Biochemist: The target is acyl carrier protein from Alphaproteobacteria: MNMDTVSERMSRVMAAKMQVAPDRITSSARLDELGATSIDMVETIMALEDEFKVEIPDAAAEKFHTVGDVEAFLSSRERMKRESSETAPGPNLAR

The starting antibody Fv is: VH: QVQLVQSGAELKKPGASVKLSCKASGYTFTDYIMSWVKQATGQGLEWIGEIDPSSGRSYYNEKFKGRATLTADKSTSTAYMELRSLRSEDSAVYFCARQDFTEAFAIWGTGTTVTVSS VL: DIQMTQSPSSLSASVGDRVTITCKASDHISVKLAWYQQKPGQAPRLLISGVSTRETGVPSRFSGSGTGKDYTLTISSLQPEDFATYYCQQFSDDLLTFGGGTKVEIK

The two are predicted to dock like this:
Amino acid sequence: MNMDTVSERMSRVMAAKMQVAPDRITSSARLDELGATSIDMVETIMALEDEFKVEIPDAAAEKFHTVGDVEAFLSSRERMKRESSETAPGPNLAR
Amino acid sequence: QVQLVQSGAELKKPGASVKLSCKASGYTFTDYIMSWVKQATGQGLEWIGEIDPSSGRSYYNEKFKGRATLTADKSTSTAYMELRSLRSEDSAVYFCARQDFTEAFAIWGTGTTVTVSS
Amino acid sequence: DIQMTQSPSSLSASVGDRVTITCKASDHISVKLAWYQQKPGQAPRLLISGVSTRETGVPSRFSGSGTGKDYTLTISSLQPEDFATYYCQQFSDDLLTFGGGTKVEIK
Repeated sequence: MNMDTVSERMSRVMAAKMQVAPDRITSSARLDELGATSIDMVETIMALEDEFKVEIPDAAAEKFHTVGDVEAFLSSRERMKRESSETAPGPNLAR
Repeated sequence: QVQLVQSGAELKKPGASVKLSCKASGYTFTDYIMSWVKQATGQGLEWIGEIDPSSGRSYYNEKFKGRATLTADKSTSTAYMELRSLRSEDSAVYFCARQDFTEAFAIWGTGTTVTVSS
Repeated sequence: DIQMTQSPSSLSASVGDRVTITCKASDHISVKLAWYQQKPGQAPRLLISGVSTRETGVPSRFSGSGTGKDYTLTISSLQPEDFATYYCQQFSDDLLTFGGGTKVEIK
């Protein structure tokens, strides 16, 4: 059980929901050329939201044309979770 | 229409702090990540960091970590960047830019010139 | 961190010329690249995202291409309004970095 990259996790979800071989899921691959129906896309978006624990606004989903577009969206959300950079220093209020 | 209107020019002394504002209008402020970009006079573009207005989470270029603080006020649709311990090399134009859902910057603010002089 | 080396740093060209600007990445960036135009005193303007996708309203004389580490912006027939500085930007890793810029000047 390994910690997978954003790309690996995304590709696994997309392969399952779109029923395509994982090696077809490259950053430049167009979503409409992977054979995804509109219902497949809705289910894929929902599955990505579940996998990554993020909200994907309808406006964002409408802008996705390639796998790379989806990956970029997910990557920006994931790095903020990893860094967890708060704007204020954490004062020691326990004193 | 989508606009990012930035606060006016700032003249500061070394060691001071500055807090710049970026007022968003024409879109749902909490749907988009906001980035900040530095451009020193006659120089290229340097990414400072980003903030998600919906969560308040931020992520910084390591060069600015510890001196830059990004915040957002959902009630006024305004993003802020504070830069502390100013030096002469902080003299630059600072842009806010709305990060597209694919990380490109399609919408840019008007820019704020910060001048740090002794 | 992925470094972006943009070349040339400046060039002189005439209206009607074909102009090619390159960005080389220090590692593969999986087509996560954008191009911007900036005129003096203005904010940058997004021209192309995803290597080759023109932003709405960008003239067709602007085109982008590339894979792996090597990416190009081409202006097929330079117009007077195209004299500006051009930047690439990569977002393949967690540090969004810009190329150093290419200033396109009138000959």

None of these binders has been made or assayed, so all structures and binding effects are predictions.

The first round is H:F101I+H:E103W, with H: and L: marking the sequentially numbered heavy and light chains, and target residues unprefixed. What happens?

Structural biologist: In CDR-H3, H:Phe101 rests against Ala59, Ala60 and Phe73, while H:Glu103 touches Ala72 and Ser76 and forms a salt bridge with Arg79. The pair ranks worse. The binder shifts, with isoleucine meeting Ala60, Lys63 and Phe64, and tryptophan keeping only Ala72. Losing the salt bridge may contribute, but either mutation could be responsible.

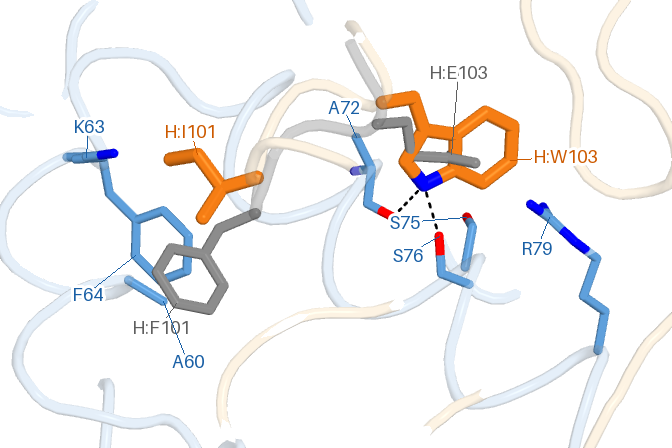
H:F101I+H:E103W near Ala60, Phe64, Ala72 and Arg79, with old side chains gray, new ones orange and target residues blue. Only one of the repeated predictions is pictured each time, with dashes for its possible hydrogen bonds; the description keeps to bonds found in a majority of the models.

Biochemist: What about H:F101V alone?

Structural biologist: This takes the same ring away from Ala59, Ala60 and Phe73, and is predicted to be tolerated. Valine settles against Ala60, Lys63 and Phe64, so alternative packing may compensate. Only improvements carry forward, so the starting design remains the parent sequence.

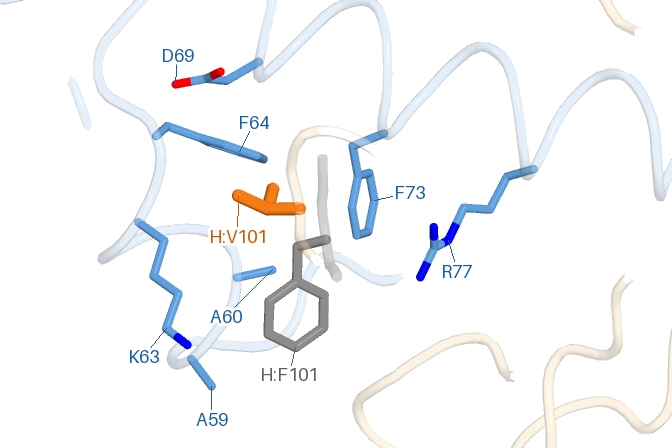
H:F101V among Ala59, Ala60, Lys63, Phe64 and Phe73.

Biochemist: How does L:D94Y fare?

Structural biologist: L:Asp94, in CDR-L3, lies against Arg79 and pairs with the charge of Arg82. The predicted effect is strongly negative. No reliable binding pose emerges, plausibly because a bulky neutral ring suits these arginines less than a small acid does.

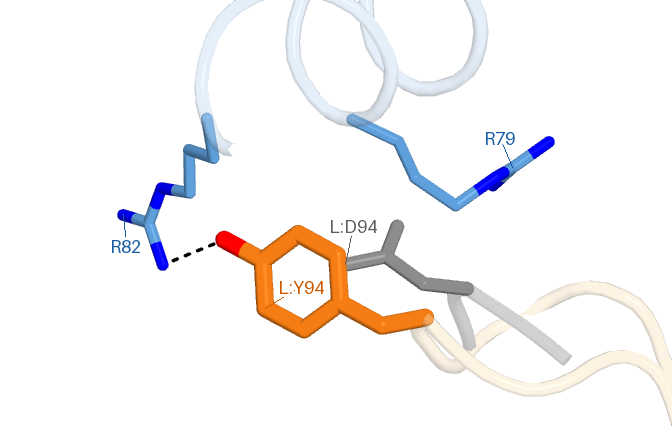
L:D94Y beside Arg79 and Arg82.

Biochemist: And H:E50D+L:K32R?

Structural biologist: H:Glu50, in CDR-H2, bridges to Arg79 and touches Met80, while L:Lys32, in CDR-L1, forms a salt bridge with Glu71. The variant ranks about level and is not kept. Aspartate preserves both contacts, suggesting that a shorter acid suffices. Arginine gives up Glu71 and approaches the similarly charged Arg79, at no evident net cost.

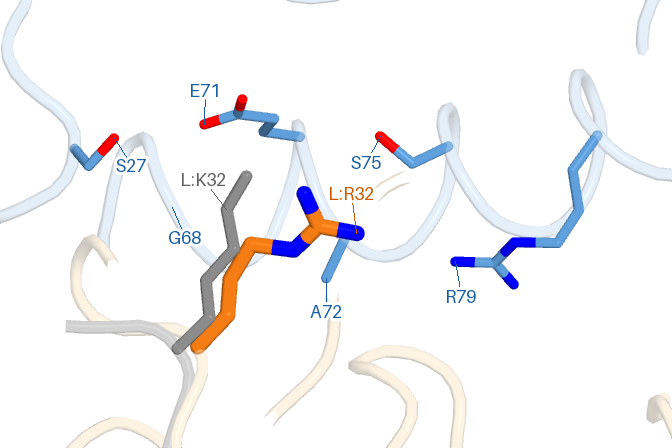
L:K32R with Glu71, Ala72 and Arg79.

Biochemist: What does H:S58T do?

Structural biologist: H:Ser58, in CDR-H2, only grazes Met80 and the stretch from Ser85 to Thr87. The predicted effect is neutral. Threonine just brushes Met80 and Glu83, probably too lightly for its extra methyl group to matter.

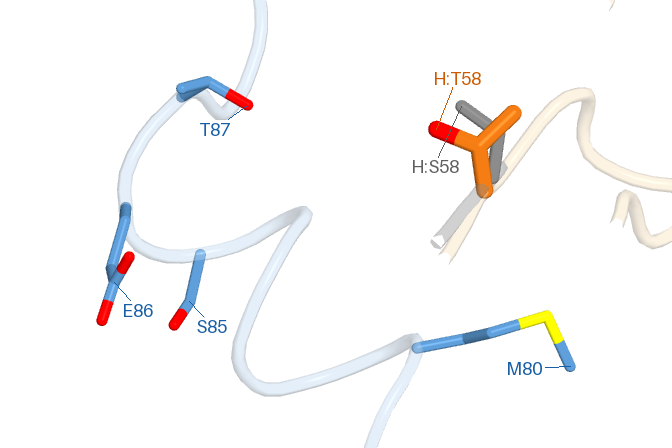
H:S58T near Met80, Ser85, Glu86 and Thr87.

Biochemist: The next round brings H:Q99K+L:K32Y. How does it compare?

Structural biologist: H:Gln99, in CDR-H3, has marginal contact with Ser76 and Arg79, and L:Lys32 has its salt bridge to Glu71. This variant is predicted to bind more tightly and becomes the parent sequence. In a shifted pose, tyrosine hydrogen-bonds to Ser27 and Glu71 and lies against Ser27, Gly68, Ala72 and Leu93. The new lysine sits near Arg79, a potential repulsion. The ring's broader packing is an appealing explanation, but neither mutation is assessed alone.

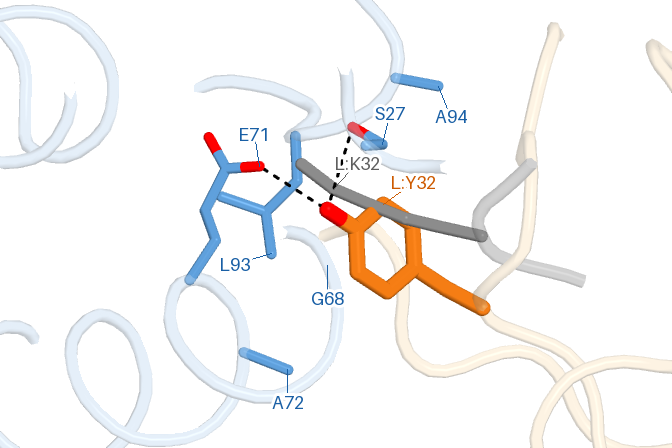
L:K32Y among Ser27, Gly68, Glu71, Ala72 and Leu93.

Biochemist: What about L:V31I, next door?

Structural biologist: L:Val31 contacts the target's loop residues Ser27 and Ser28. The mutant outperforms the parent sequence in silico and replaces it. Isoleucine packs against Gly68, so its extra carbon may help it reach helix surface that glycine leaves exposed.

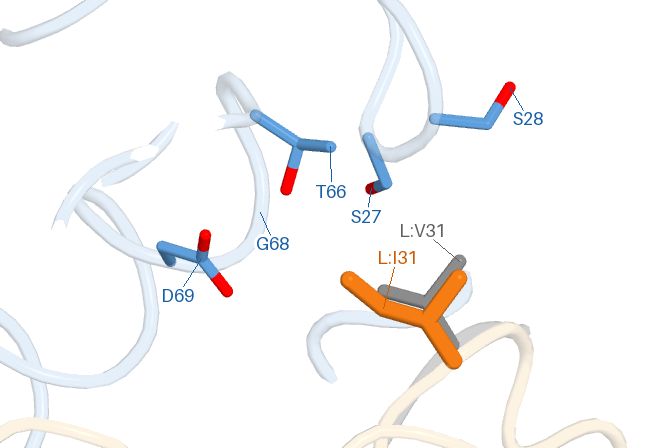
L:V31I near Ser27, Ser28 and Gly68.

Biochemist: And L:I29L, in the same loop?

Structural biologist: L:Ile29 makes only glancing contact with Ala94. The mutation is predicted to be severely damaging. Leucine has no consistent target contact, and nearby L:Asp27 and L:His28 lose hydrogen bonds to Asn92, with L:Asp27 also losing its salt bridge to Arg95. Isoleucine may therefore support the shape of CDR-L1.

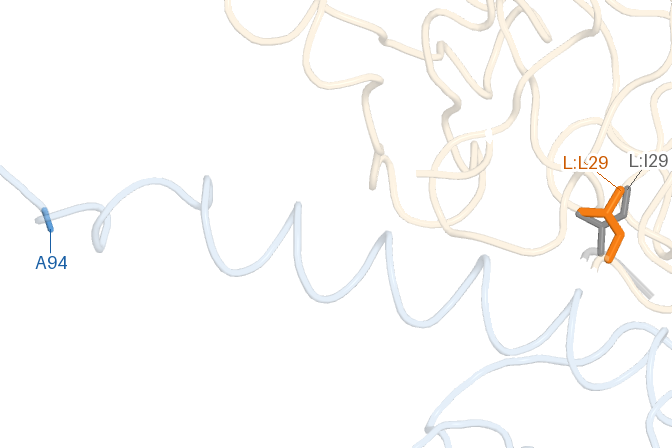
L:I29L shown with Ala94.

Biochemist: What happens with L:Y32F?

Structural biologist: L:Tyr32 combines ring packing with hydrogen bonds to Ser27 and Glu71. Predicted binding is essentially unchanged, and the parent sequence keeps tyrosine. Phenylalanine loses those bonds but still covers Ser27, Gly68, Ala72 and Leu93, suggesting that the ring matters more than the hydroxyl.

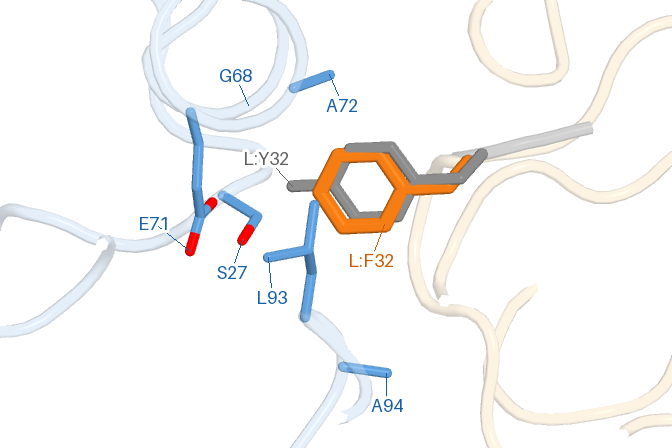
L:Y32F with Ser27, Gly68, Glu71, Ala72 and Leu93.

Biochemist: And the combination H:E103G+L:Y32F?

Structural biologist: H:Glu103 now touches Ala72 and Phe73, hydrogen-bonds to Ser76 and bridges to Arg77, while L:Tyr32 sits as before. The predicted effect is positive, and both mutations enter the parent sequence. Glycine scarcely reaches Ala72, and phenylalanine lies against Ser27, Gly68, Glu71 and Ala72. H:Lys99 gains a hydrogen bond to Ser76, H:Thr102 meets Asp69 and H:Asp31 meets Pro57, although H:Asp100 loses a salt bridge to Lys63. Since L:Y32F alone is neutral, the glycine appears decisive, at least in this pairing, perhaps by giving CDR-H3 room to resettle.

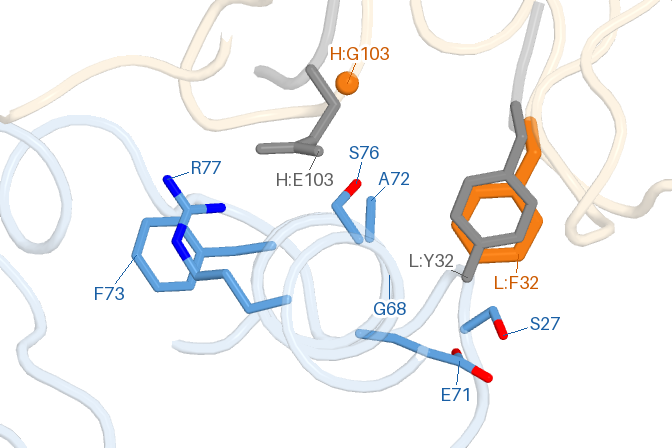
H:E103G+L:Y32F with Ser27, Glu71, Ala72, Ser76 and Arg77.

Biochemist: How does H:F101L compare?

Structural biologist: H:Phe101 sits on Ala59, Ala60 and Phe73. The leucine variant ranks far worse and cannot be placed confidently on the target. The contacts don't explain this, given that valine is tolerated in the starting design; side-chain shape or the altered loop may matter.

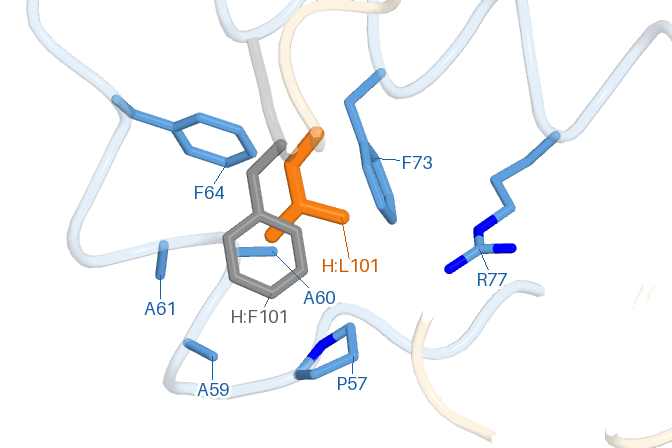
H:F101L near Ala59, Ala60, Phe64 and Phe73.

Biochemist: What about H:S58A?

Structural biologist: H:Ser58 skims Met80 and Glu83. Alanine is predicted to be tolerated, without a gain to carry forward. It stays equally peripheral, which, together with the threonine result, suggests that this side chain contributes little.

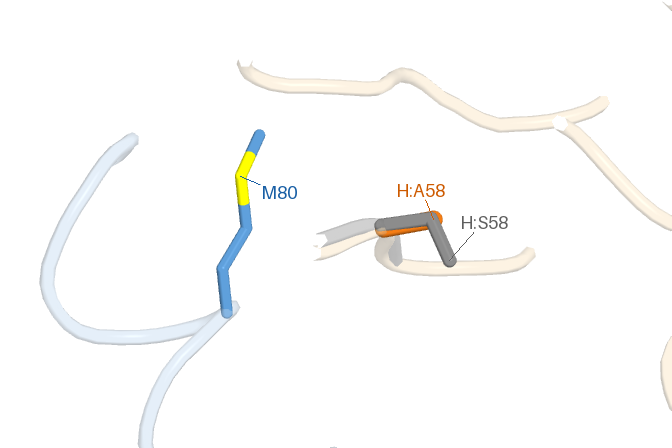
H:S58A beside Met80.

Biochemist: What comes of H:F101E+H:G103R?

Structural biologist: H:Phe101 covers the nonpolar patch of Ala59, Ala60 and Phe73, and H:Gly103 just reaches Ala72. The variant is predicted to bind far more weakly, with no dependable pose. A charge on that patch could be costly, as could bulk in place of glycine, but this round cannot separate them.

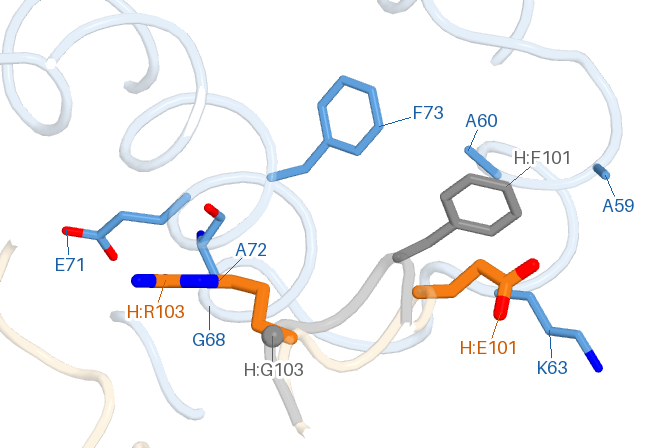
H:F101E+H:G103R overlaid on the parent sequence's pose, near Ala59, Ala60, Ala72 and Phe73.

Biochemist: And H:E50Q?

Structural biologist: H:Glu50 still pairs with Arg79 and touches Met80. The mutant underperforms by a wide margin in silico, and its placement is uncertain. Glutamine keeps the size but removes the charge. With aspartate tolerated in an earlier pair, the negative charge facing Arg79 looks like the important feature.

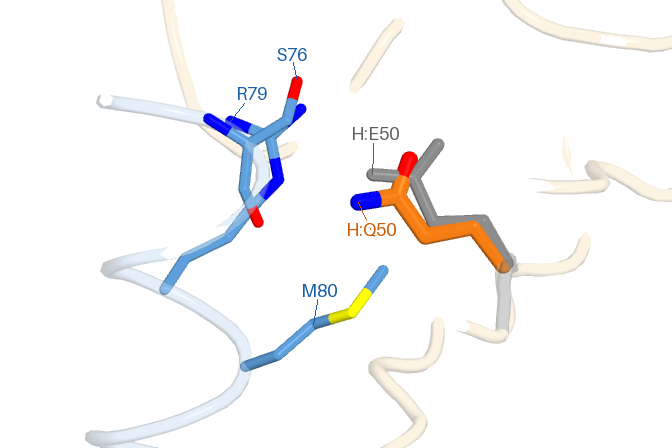
H:E50Q overlaid on the parent sequence's pose, near Ser76, Arg79 and Met80.

Biochemist: How does H:Y59T+L:F91N fare?

Structural biologist: H:Tyr59, in CDR-H2, leans on Arg79 and Glu83, and L:Phe91, in CDR-L3, on Ala72. Together the mutations are predicted to be highly damaging, leaving no well-defined complex. Small polar side chains probably cannot replace the aromatic packing, though either loss might dominate.

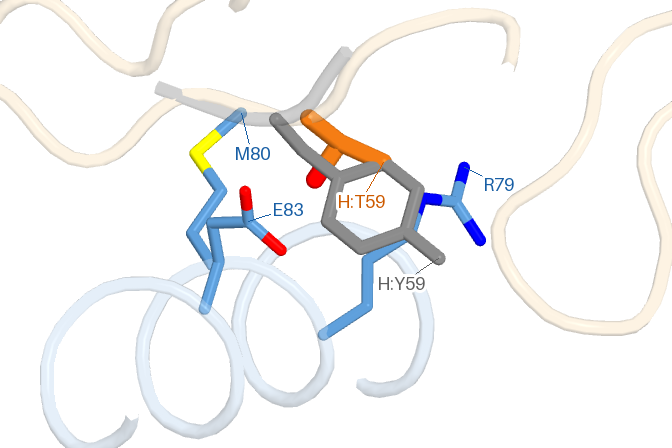
H:Y59T overlaid on the parent sequence's pose, near Arg79, Met80 and Glu83.

Biochemist: Which design is best overall?

Structural biologist: The one carrying H:Q99K+H:E103G+L:V31I+L:K32F, which ranks far better than the start and has a confidently predicted interface. Its sequence is: VH: QVQLVQSGAELKKPGASVKLSCKASGYTFTDYIMSWVKQATGQGLEWIGEIDPSSGRSYYNEKFKGRATLTADKSTSTAYMELRSLRSEDSAVYFCARKDFTGAFAIWGTGTTVTVSS VL: DIQMTQSPSSLSASVGDRVTITCKASDHISIFLAWYQQKPGQAPRLLISGVSTRETGVPSRFSGSGTGKDYTLTISSLQPEDFATYYCQQFSDDLLTFGGGTKVEIK

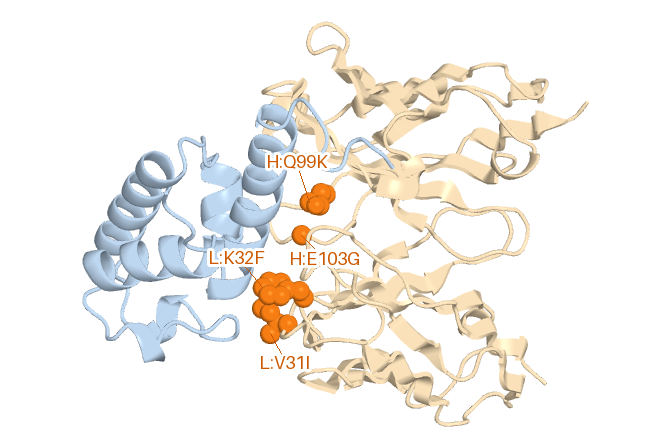
The final complex, with the target pale blue, the binder pale orange and side chains that differ from the start as orange spheres.

Biochemist: So what does this target want from a binder?

Structural biologist: The predictions favor acids facing its arginines: H:Glu50 at Arg79, and L:Asp94 at Arg79 and Arg82. Around Ser27, Gly68 and Ala72 they favor hydrophobic packing, from L:Ile31 and an aromatic ring at L:32. H:Phe101 is best kept against Ala59, Ala60 and Phe73, with glycine at H:103. H:Lys99 reaches Ser76, though its own contribution is unresolved, and H:58 tolerates the small substitutions tried.

They argue against neutralizing those acids, removing the rings of H:Tyr59 and L:Phe91 together, or replacing H:Phe101 while enlarging H:103. Even a conservative leucine is disfavored at H:101 and at L:29, where isoleucine seems to hold its neighbors in position to meet the target.